# Minibinder against a PaaX-like Cas2-like domain protein

The target was the transcriptional repressor PaaX-like central Cas2-like domain-containing protein from the Parcubacteria group.

Target sequence: MIDRLKRKNIIEKQLTGVILSKNGKEYVRRKIDSLKQFSKPKNISKDKNLLLMFDVPTERKPEREWLRWHLKKFDYMMIQKSVWVGPSPLPAEFKKYLEEIKLDKCIRIFKLARSYIE

Starting minibinder: MSLEEFYEEKKREFFRLLDETKGLSEEERERELDKFAEEVYEEAKRRFPNENLKGVRRVYDEEDEKGPAFAILILPNKGVYVFPR

Every structure and binding outcome here was computed rather than measured.

## The binder's first strand and its neighbors

Round 1 changed binder glutamate 62 to tyrosine, in the loop after the first strand. The starting design, the initial running best, had no reliable pose and so no assignable contacts. The replacement was predicted to leave it less able to bind. No dependable pose emerged to explain why, and the variant was dropped.

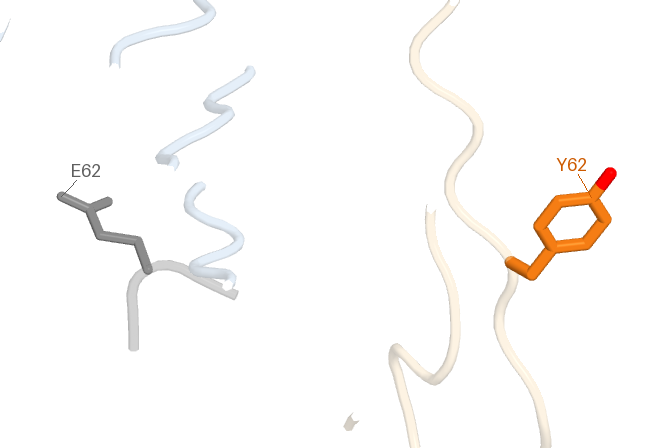
Glutamate 62 to tyrosine, with no target residue near enough to draw; close-ups show old side chains gray, new ones orange and target residues blue. Only one of the repeated predictions is pictured each time, with dashes for its possible hydrogen bonds; the text goes by what most predictions agree on, which may be fewer bonds.

Round 2 changed valine 59 to glutamate in the first strand, again with no known contacts. Predicted affinity fell. The variant also lacked a reliable pose and was set aside.

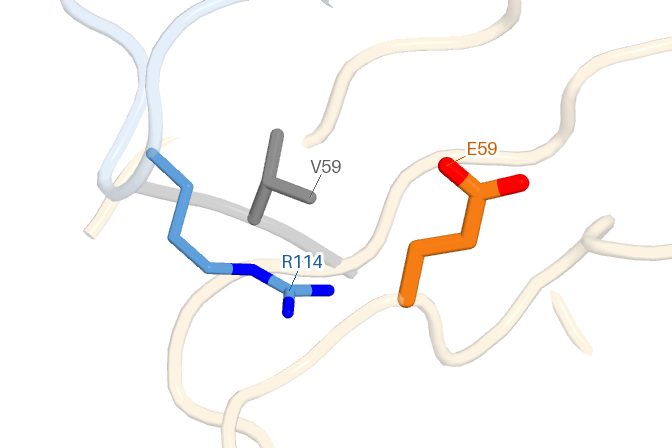
Valine 59 to glutamate, with target Arg114.

Round 3 combined aspartate 34 to tryptophan in the second helix, arginine 57 to valine and valine 59 to tyrosine in the strand, and glutamate 65 to glutamine in the loop. The prediction was a worse binder. Its placement remained uncertain, and none was kept.

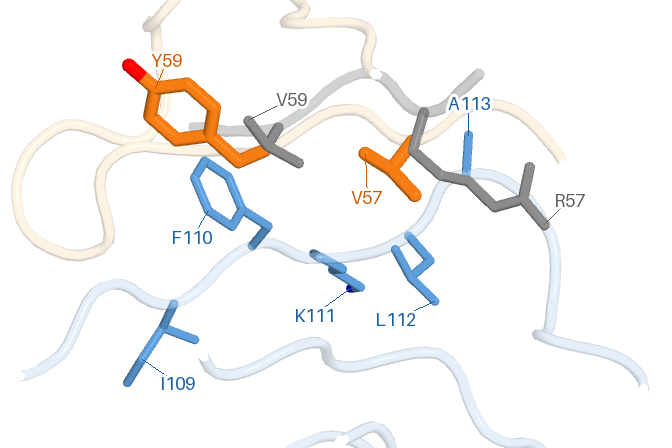
Valine 59 to tyrosine and arginine 57 to valine, with target Ile109 through Ala113.

Round 4 changed aspartate 34 to glutamate, arginine 58 to phenylalanine, tyrosine 60 to phenylalanine and glutamate 62 to leucine. With these in place, modelled binding was weaker than for the running best. There were still no trustworthy contacts to interpret, and the starting design stayed.

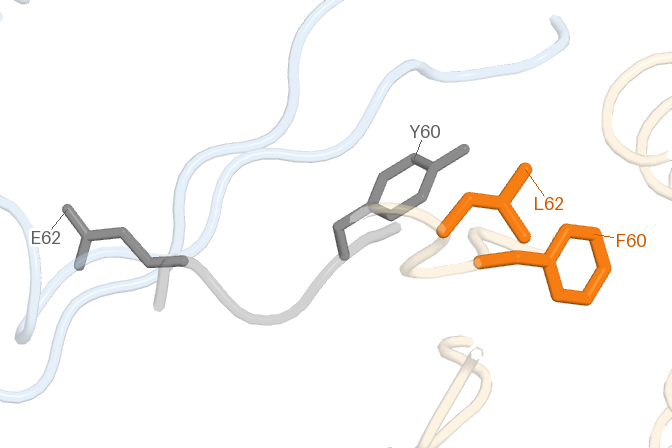
Glutamate 62 to leucine and tyrosine 60 to phenylalanine, with no target residue near enough to draw.

Round 5 changed glutamate 26 to lysine in the second helix, arginine 57 to tyrosine, valine 59 to leucine, and phenylalanine 70 to leucine in the second strand. Predicted binding improved greatly, and this became the running best.

A defined pose appeared. Binder Tyr57 lay against target Leu112, Arg114 and Tyr116 and hydrogen-bonded to the Ile117 backbone, while binder Leu59 met target Leu51, Phe110 and Leu112. Binder Lys26 and Leu70 made no lasting contact. Alternate strand residues point the same way, so 57 and 59 plausibly covered one largely hydrophobic patch together, though no replacement was tested alone.

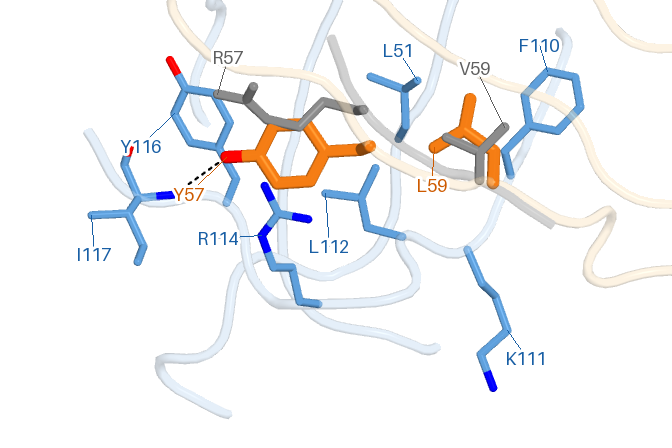
Valine 59 to leucine and arginine 57 to tyrosine, with target Leu51, Phe110, Leu112, Arg114 and Tyr116.

## The strand against target Phe110 to Tyr116

Round 6 changed leucine 59 to isoleucine, aspartate 61 to glutamate, glutamate 63 to aspartate and isoleucine 74 to arginine. Besides Leu59's hydrophobic contacts, binder Asp61 had grazed target Ile109 and Phe110, Glu63 had formed a salt bridge with target Lys95, and Ile74 had brushed target Gln80. The set was predicted to reduce binding and was dropped.

Binder Glu61 rested on target Phe110 and Arg74 still only brushed Gln80. Ile59 missed target Leu51, the shorter Asp63 lost its salt bridge, and binder Val82 left target Met53. These losses may have added up.

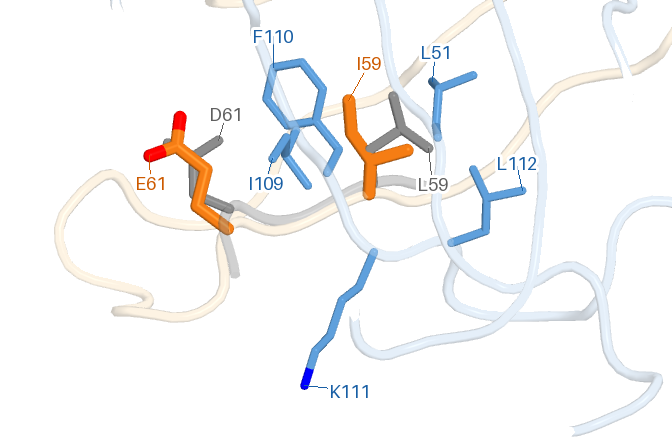
Leucine 59 to isoleucine and aspartate 61 to glutamate, with target Leu51 and Ile109 through Leu112.

Round 7 changed aspartate 34 to glutamine, arginine 58 to glutamate and leucine 59 to serine. Binder Asp34 had skimmed target Ala113, Arg58 had lain against it and paired with its backbone, and Leu59 had covered the hydrophobic patch. The variant was expected to be far less able to bind and was discarded. No reliable pose remained. Small, polar serine probably suited the patch poorly, but the charge reversal at 58 could also have been responsible.

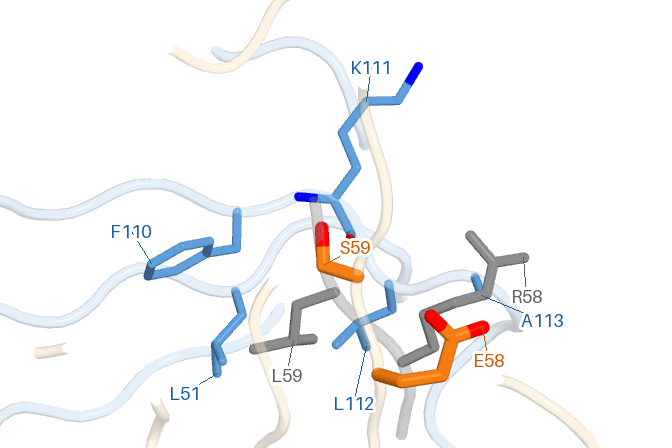
Leucine 59 to serine and arginine 58 to glutamate, with target Leu51 and Phe110 through Ala113.

Round 8 changed tyrosine 57 to leucine, arginine 58 to tyrosine, alanine 71 to serine and leucine 75 to phenylalanine. Binder Tyr57 and Arg58 had held the target stretch from Leu112 to Ile117, Ala71 had no regular partner, and Leu75 had grazed target Gln80. Much of the predicted affinity was lost, and nothing was kept. The pose became uncertain, perhaps because two neighboring strand anchors changed together.

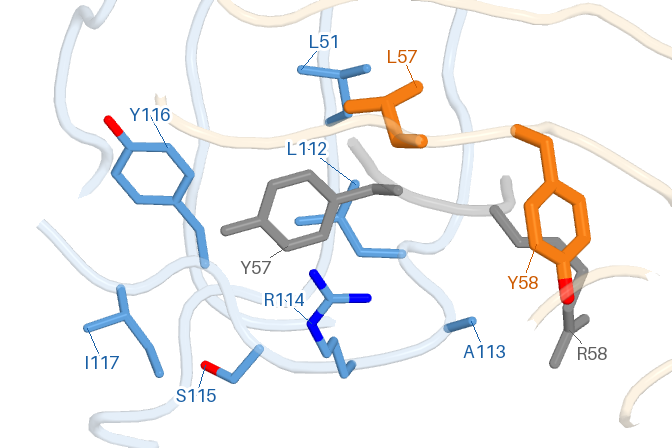
Tyrosine 57 to leucine and arginine 58 to tyrosine, with target Leu51 and Leu112 through Ile117.

Round 9 changed lysine 26 to glutamate, tyrosine 57 to phenylalanine and leucine 59 to valine. Binder Lys26 had no stable contact, while the other two shared target Leu112 and its neighbors. The prediction was essentially no change in binding, so the running best stayed.

The pose shifted. Binder Phe57 kept target Leu112 and Tyr116, and Val59 touched only Phe110. New contacts, including a salt bridge from binder Asp34 to target Arg114, may have offset the losses. Evidently this combination needed neither the hydroxyl at 57 nor leucine at 59.

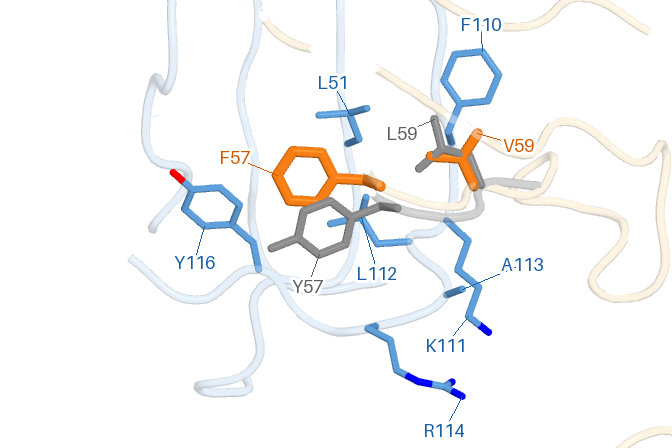
Tyrosine 57 to phenylalanine and leucine 59 to valine, with target Leu51, Phe110, Leu112 and Tyr116.

Round 10 changed tyrosine 57 to phenylalanine, leucine 59 to isoleucine and glutamate 62 to aspartate. The first two had covered the hydrophobic patch, and Glu62 had rested on target Lys111. With these in place, computed binding was weaker than for the running best, which was retained.

Binder Phe57 kept its packing without the hydrogen bond, Asp62 still met target Lys111, and Ile59 missed Leu51. As in round 6, the salt bridge to target Lys95 and the Met53 contact disappeared. Isoleucine may have seated the strand differently, but it was never isolated.

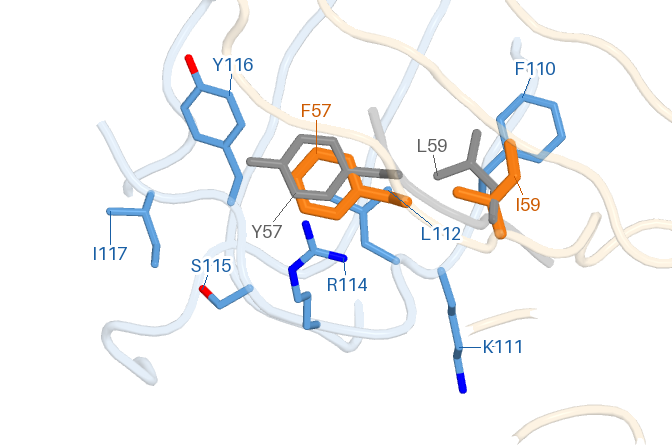
Tyrosine 57 to phenylalanine and leucine 59 to isoleucine, with target Phe110, Leu112, Arg114 and Tyr116.

Round 11 changed only arginine 58 to phenylalanine, at the residue paired with target Ala113. Predicted binding declined sharply, and arginine stayed. The variant had no dependable pose. Phenylalanine can make the same backbone hydrogen bond, so the side chain apparently mattered, although the contacts did not reveal how.

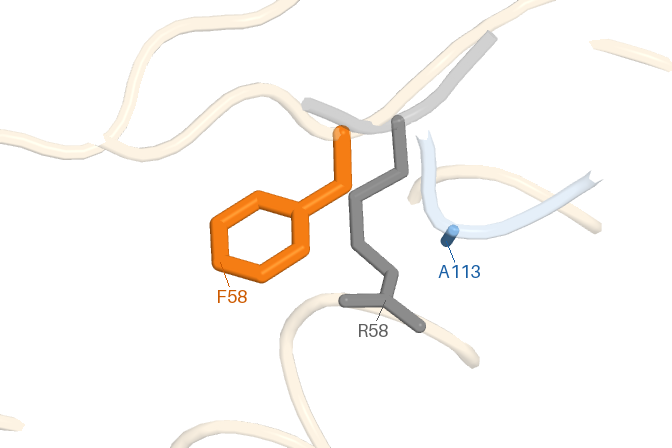
Arginine 58 to phenylalanine, with target Ala113.

## The binder's tail, strands and helices

Round 12 changed proline 84 to glutamate near the binder's C-terminus, where proline had made no consistent contact. The replacement was predicted to enhance binding and joined the running best. Binder Glu84 formed a salt bridge with target Arg108, while Val82 lost touch with target Phe110. The added charge pair was the likely benefit.

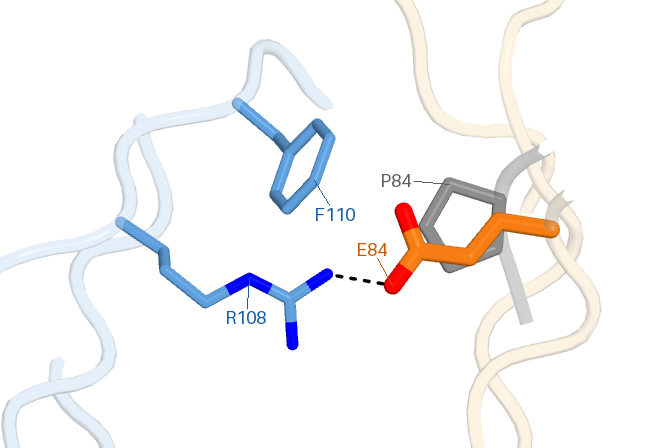
Proline 84 to glutamate, with target Arg108 and Phe110.

Round 13 changed valine 56 to lysine, tyrosine 57 to lysine, leucine 59 to isoleucine and tyrosine 60 to phenylalanine. Binder Val56 had hydrogen-bonded through its backbone to target Arg114, and Tyr57 and Leu59 had covered the patch. Tyr60 had paired with the target Lys111 backbone and packed along Lys111 to Ala113. The variant was predicted to be far less able to bind and was dropped.

In a different pose, binder positions 56, 57 and 59 lost their contacts, and Phe60 touched only target Phe110. Two new lysines probably suited this hydrophobic, positively charged stretch poorly.

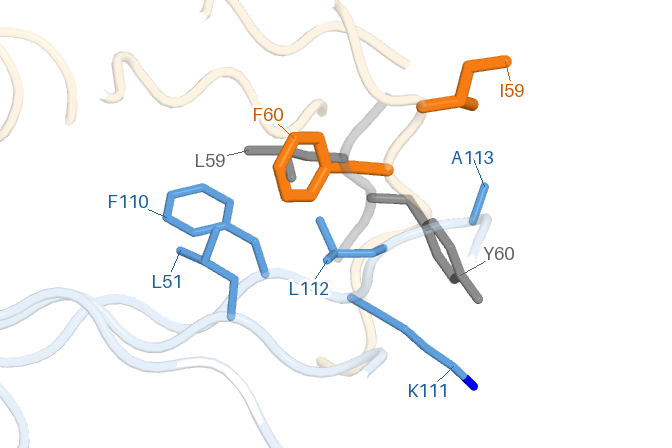
Tyrosine 60 to phenylalanine and leucine 59 to isoleucine, with target Leu51 and Phe110 through Ala113.

Round 14 changed lysine 11 to arginine, glutamate 30 to aspartate and tyrosine 41 to glutamate, all helix positions without lasting target contacts. Predicted affinity was gained, and all three entered the running best.

Only binder Glu41 reached the target, forming a salt bridge with Arg114, and binder Lys66 gained a hydrogen bond to the target Ile109 backbone. These may have outweighed lost contacts from binder Tyr57 to target Ile117, Leu59 to Leu112 and Glu62 to Lys95. Glu41 was a plausible contributor but was not tested alone.

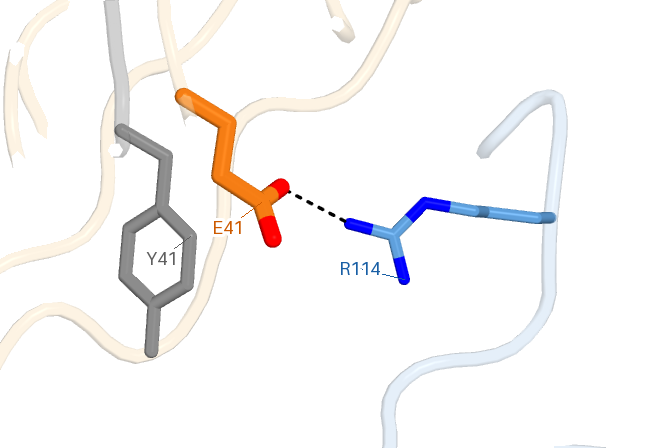
Tyrosine 41 to glutamate, with target Arg114.

## The strand pairing and its supports

Round 15 changed lysine 54 to serine, glycine 55 to tyrosine, arginine 58 to aspartate and proline 76 to histidine. Binder Lys54 and Gly55 had grazed target Tyr116 and Arg114 respectively, Arg58 had paired with Ala113, and the Pro76 backbone had bonded to Gln80. The prediction was a much worse binder, which was discarded. It lacked a reliable pose, like every variant without Arg58, though the other replacements may have contributed.

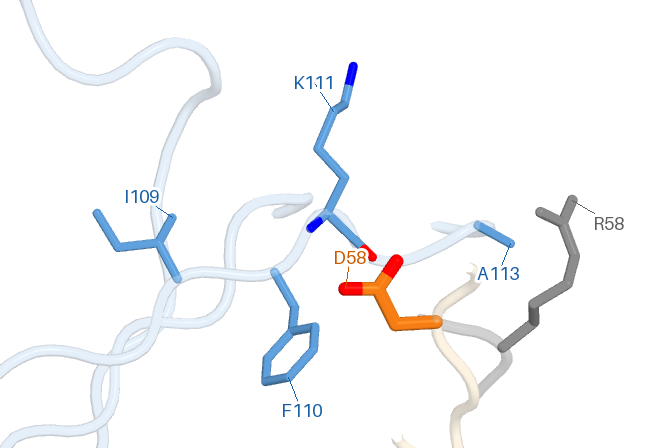
Arginine 58 to aspartate, with target Ile109, Phe110, Lys111 and Ala113.

Round 16 changed lysine 54 to glutamate, valine 56 to serine, tyrosine 60 to glutamate and lysine 66 to isoleucine. Binder Lys54 had brushed target Tyr116, Val56 and Tyr60 had made backbone bonds to Arg114 and Lys111, and Lys66 had engaged Ile109 and Phe110. With these in place, modelled binding was far weaker than for the running best, and none was kept.

Both backbone bonds survived, and binder Glu54 gained a hydrogen bond to target Tyr116. However, Glu60 missed target Leu112, Ile66 made no stable contact, and Leu59 left Leu51. Backbone pairing was apparently insufficient without the surrounding side-chain packing.

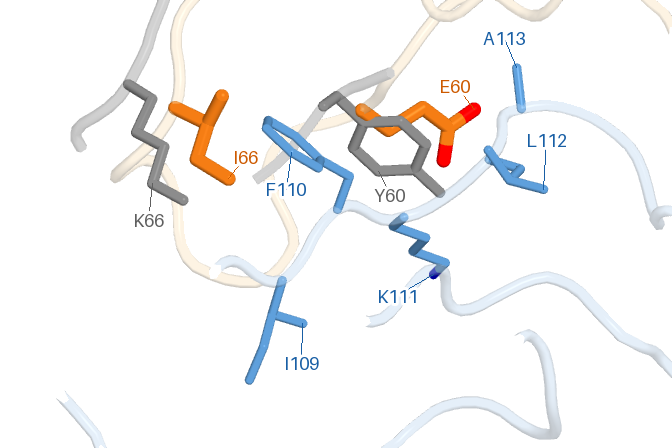
Tyrosine 60 to glutamate and lysine 66 to isoleucine, with target Ile109 through Ala113.

Round 17 changed alanine 69 to proline in the second strand, where alanine had lightly touched target Phe110. Predicted binding declined steeply, so alanine stayed. Binder Pro69 had no regular contact. Although other contacts appeared, binder Tyr60 and Glu62 stopped packing on target Lys111, and Lys66 lost its bond to Ile109. Proline lacks a backbone NH and may have distorted the binder's sheet.

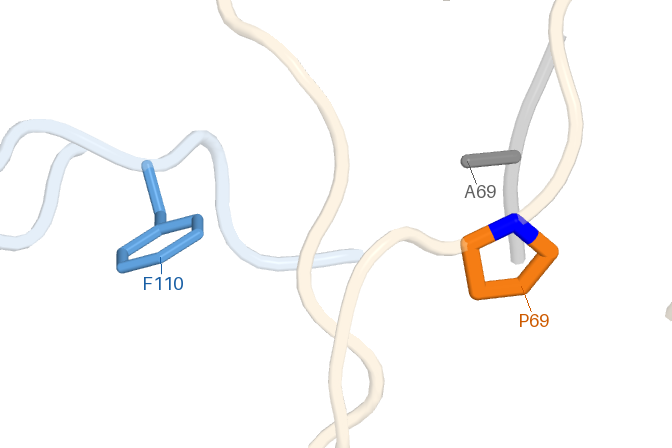
Alanine 69 to proline, with target Phe110.

Round 18 changed valine 40 to asparagine, a second-helix position with no persistent target contact. The replacement was predicted to reduce binding greatly and was dropped. Binder Asn40 had no steady partner either, but the pose shifted, restoring contacts with target Ile117 and Leu112 and losing the bond to Ile109. These changes did not explain the decline; a polar residue may have disturbed the binder's own packing.

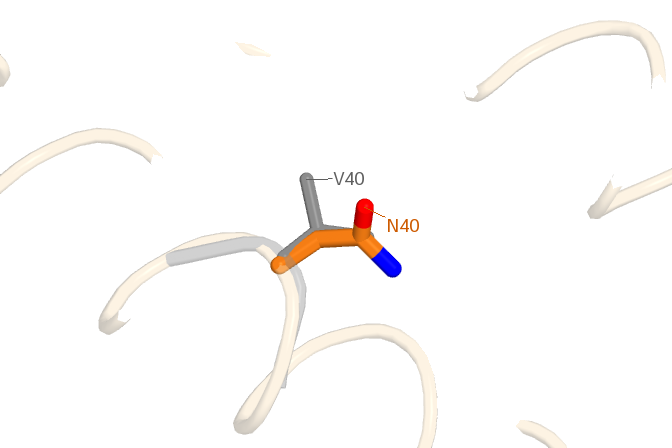
Valine 40 to asparagine, with no target residue near enough to draw.

## What the target favored

The best design came from round 14 and also carried the replacements from rounds 5 and 12. It had a confidently modelled interface and far better predicted binding than the start.

Final minibinder: MSLEEFYEEKRREFFRLLDETKGLSKEERDRELDKFAEEVEEEAKRRFPNENLKGVYRLYDEEDEKGPALAILILPNKGVYVFER

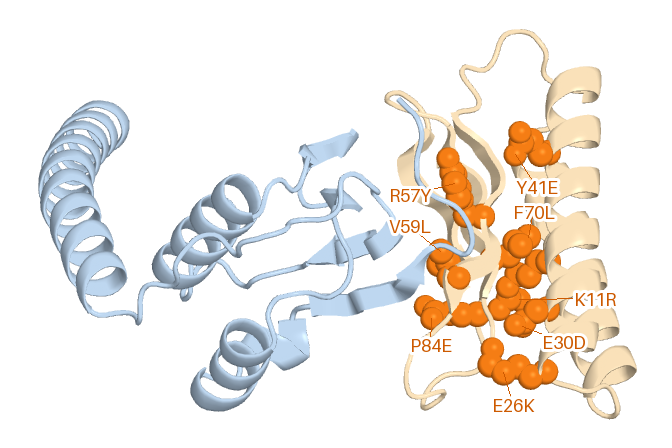
The final complex, with the target pale blue, the binder pale orange and side chains differing from the start as orange spheres.

The predictions favored a binder strand paired with the target backbone, Arg58 opposite Ala113 and Tyr60 opposite Lys111. They favored an aromatic ring at binder 57 over target Leu112 and Tyr116, and leucine at 59 against Leu51 and Phe110, although valine was tolerated in one combination.

Around this core, the preferred design placed glutamates by basic target residues: binder 84 at Arg108, 41 at Arg114 and 62 at Lys111. Only the first was shown to help alone. Binder Lys66 engaged target Ile109 and Phe110, while hydrophobic Leu73, Leu75 and Val82 covered target Tyr116, Ile79 and Met53 respectively.

The predictions argued against replacing binder Arg58, putting proline at 69 or putting asparagine at 40. Less directly, they disfavored isoleucine at 59 and charged or small polar side chains at 57, 59 and 60.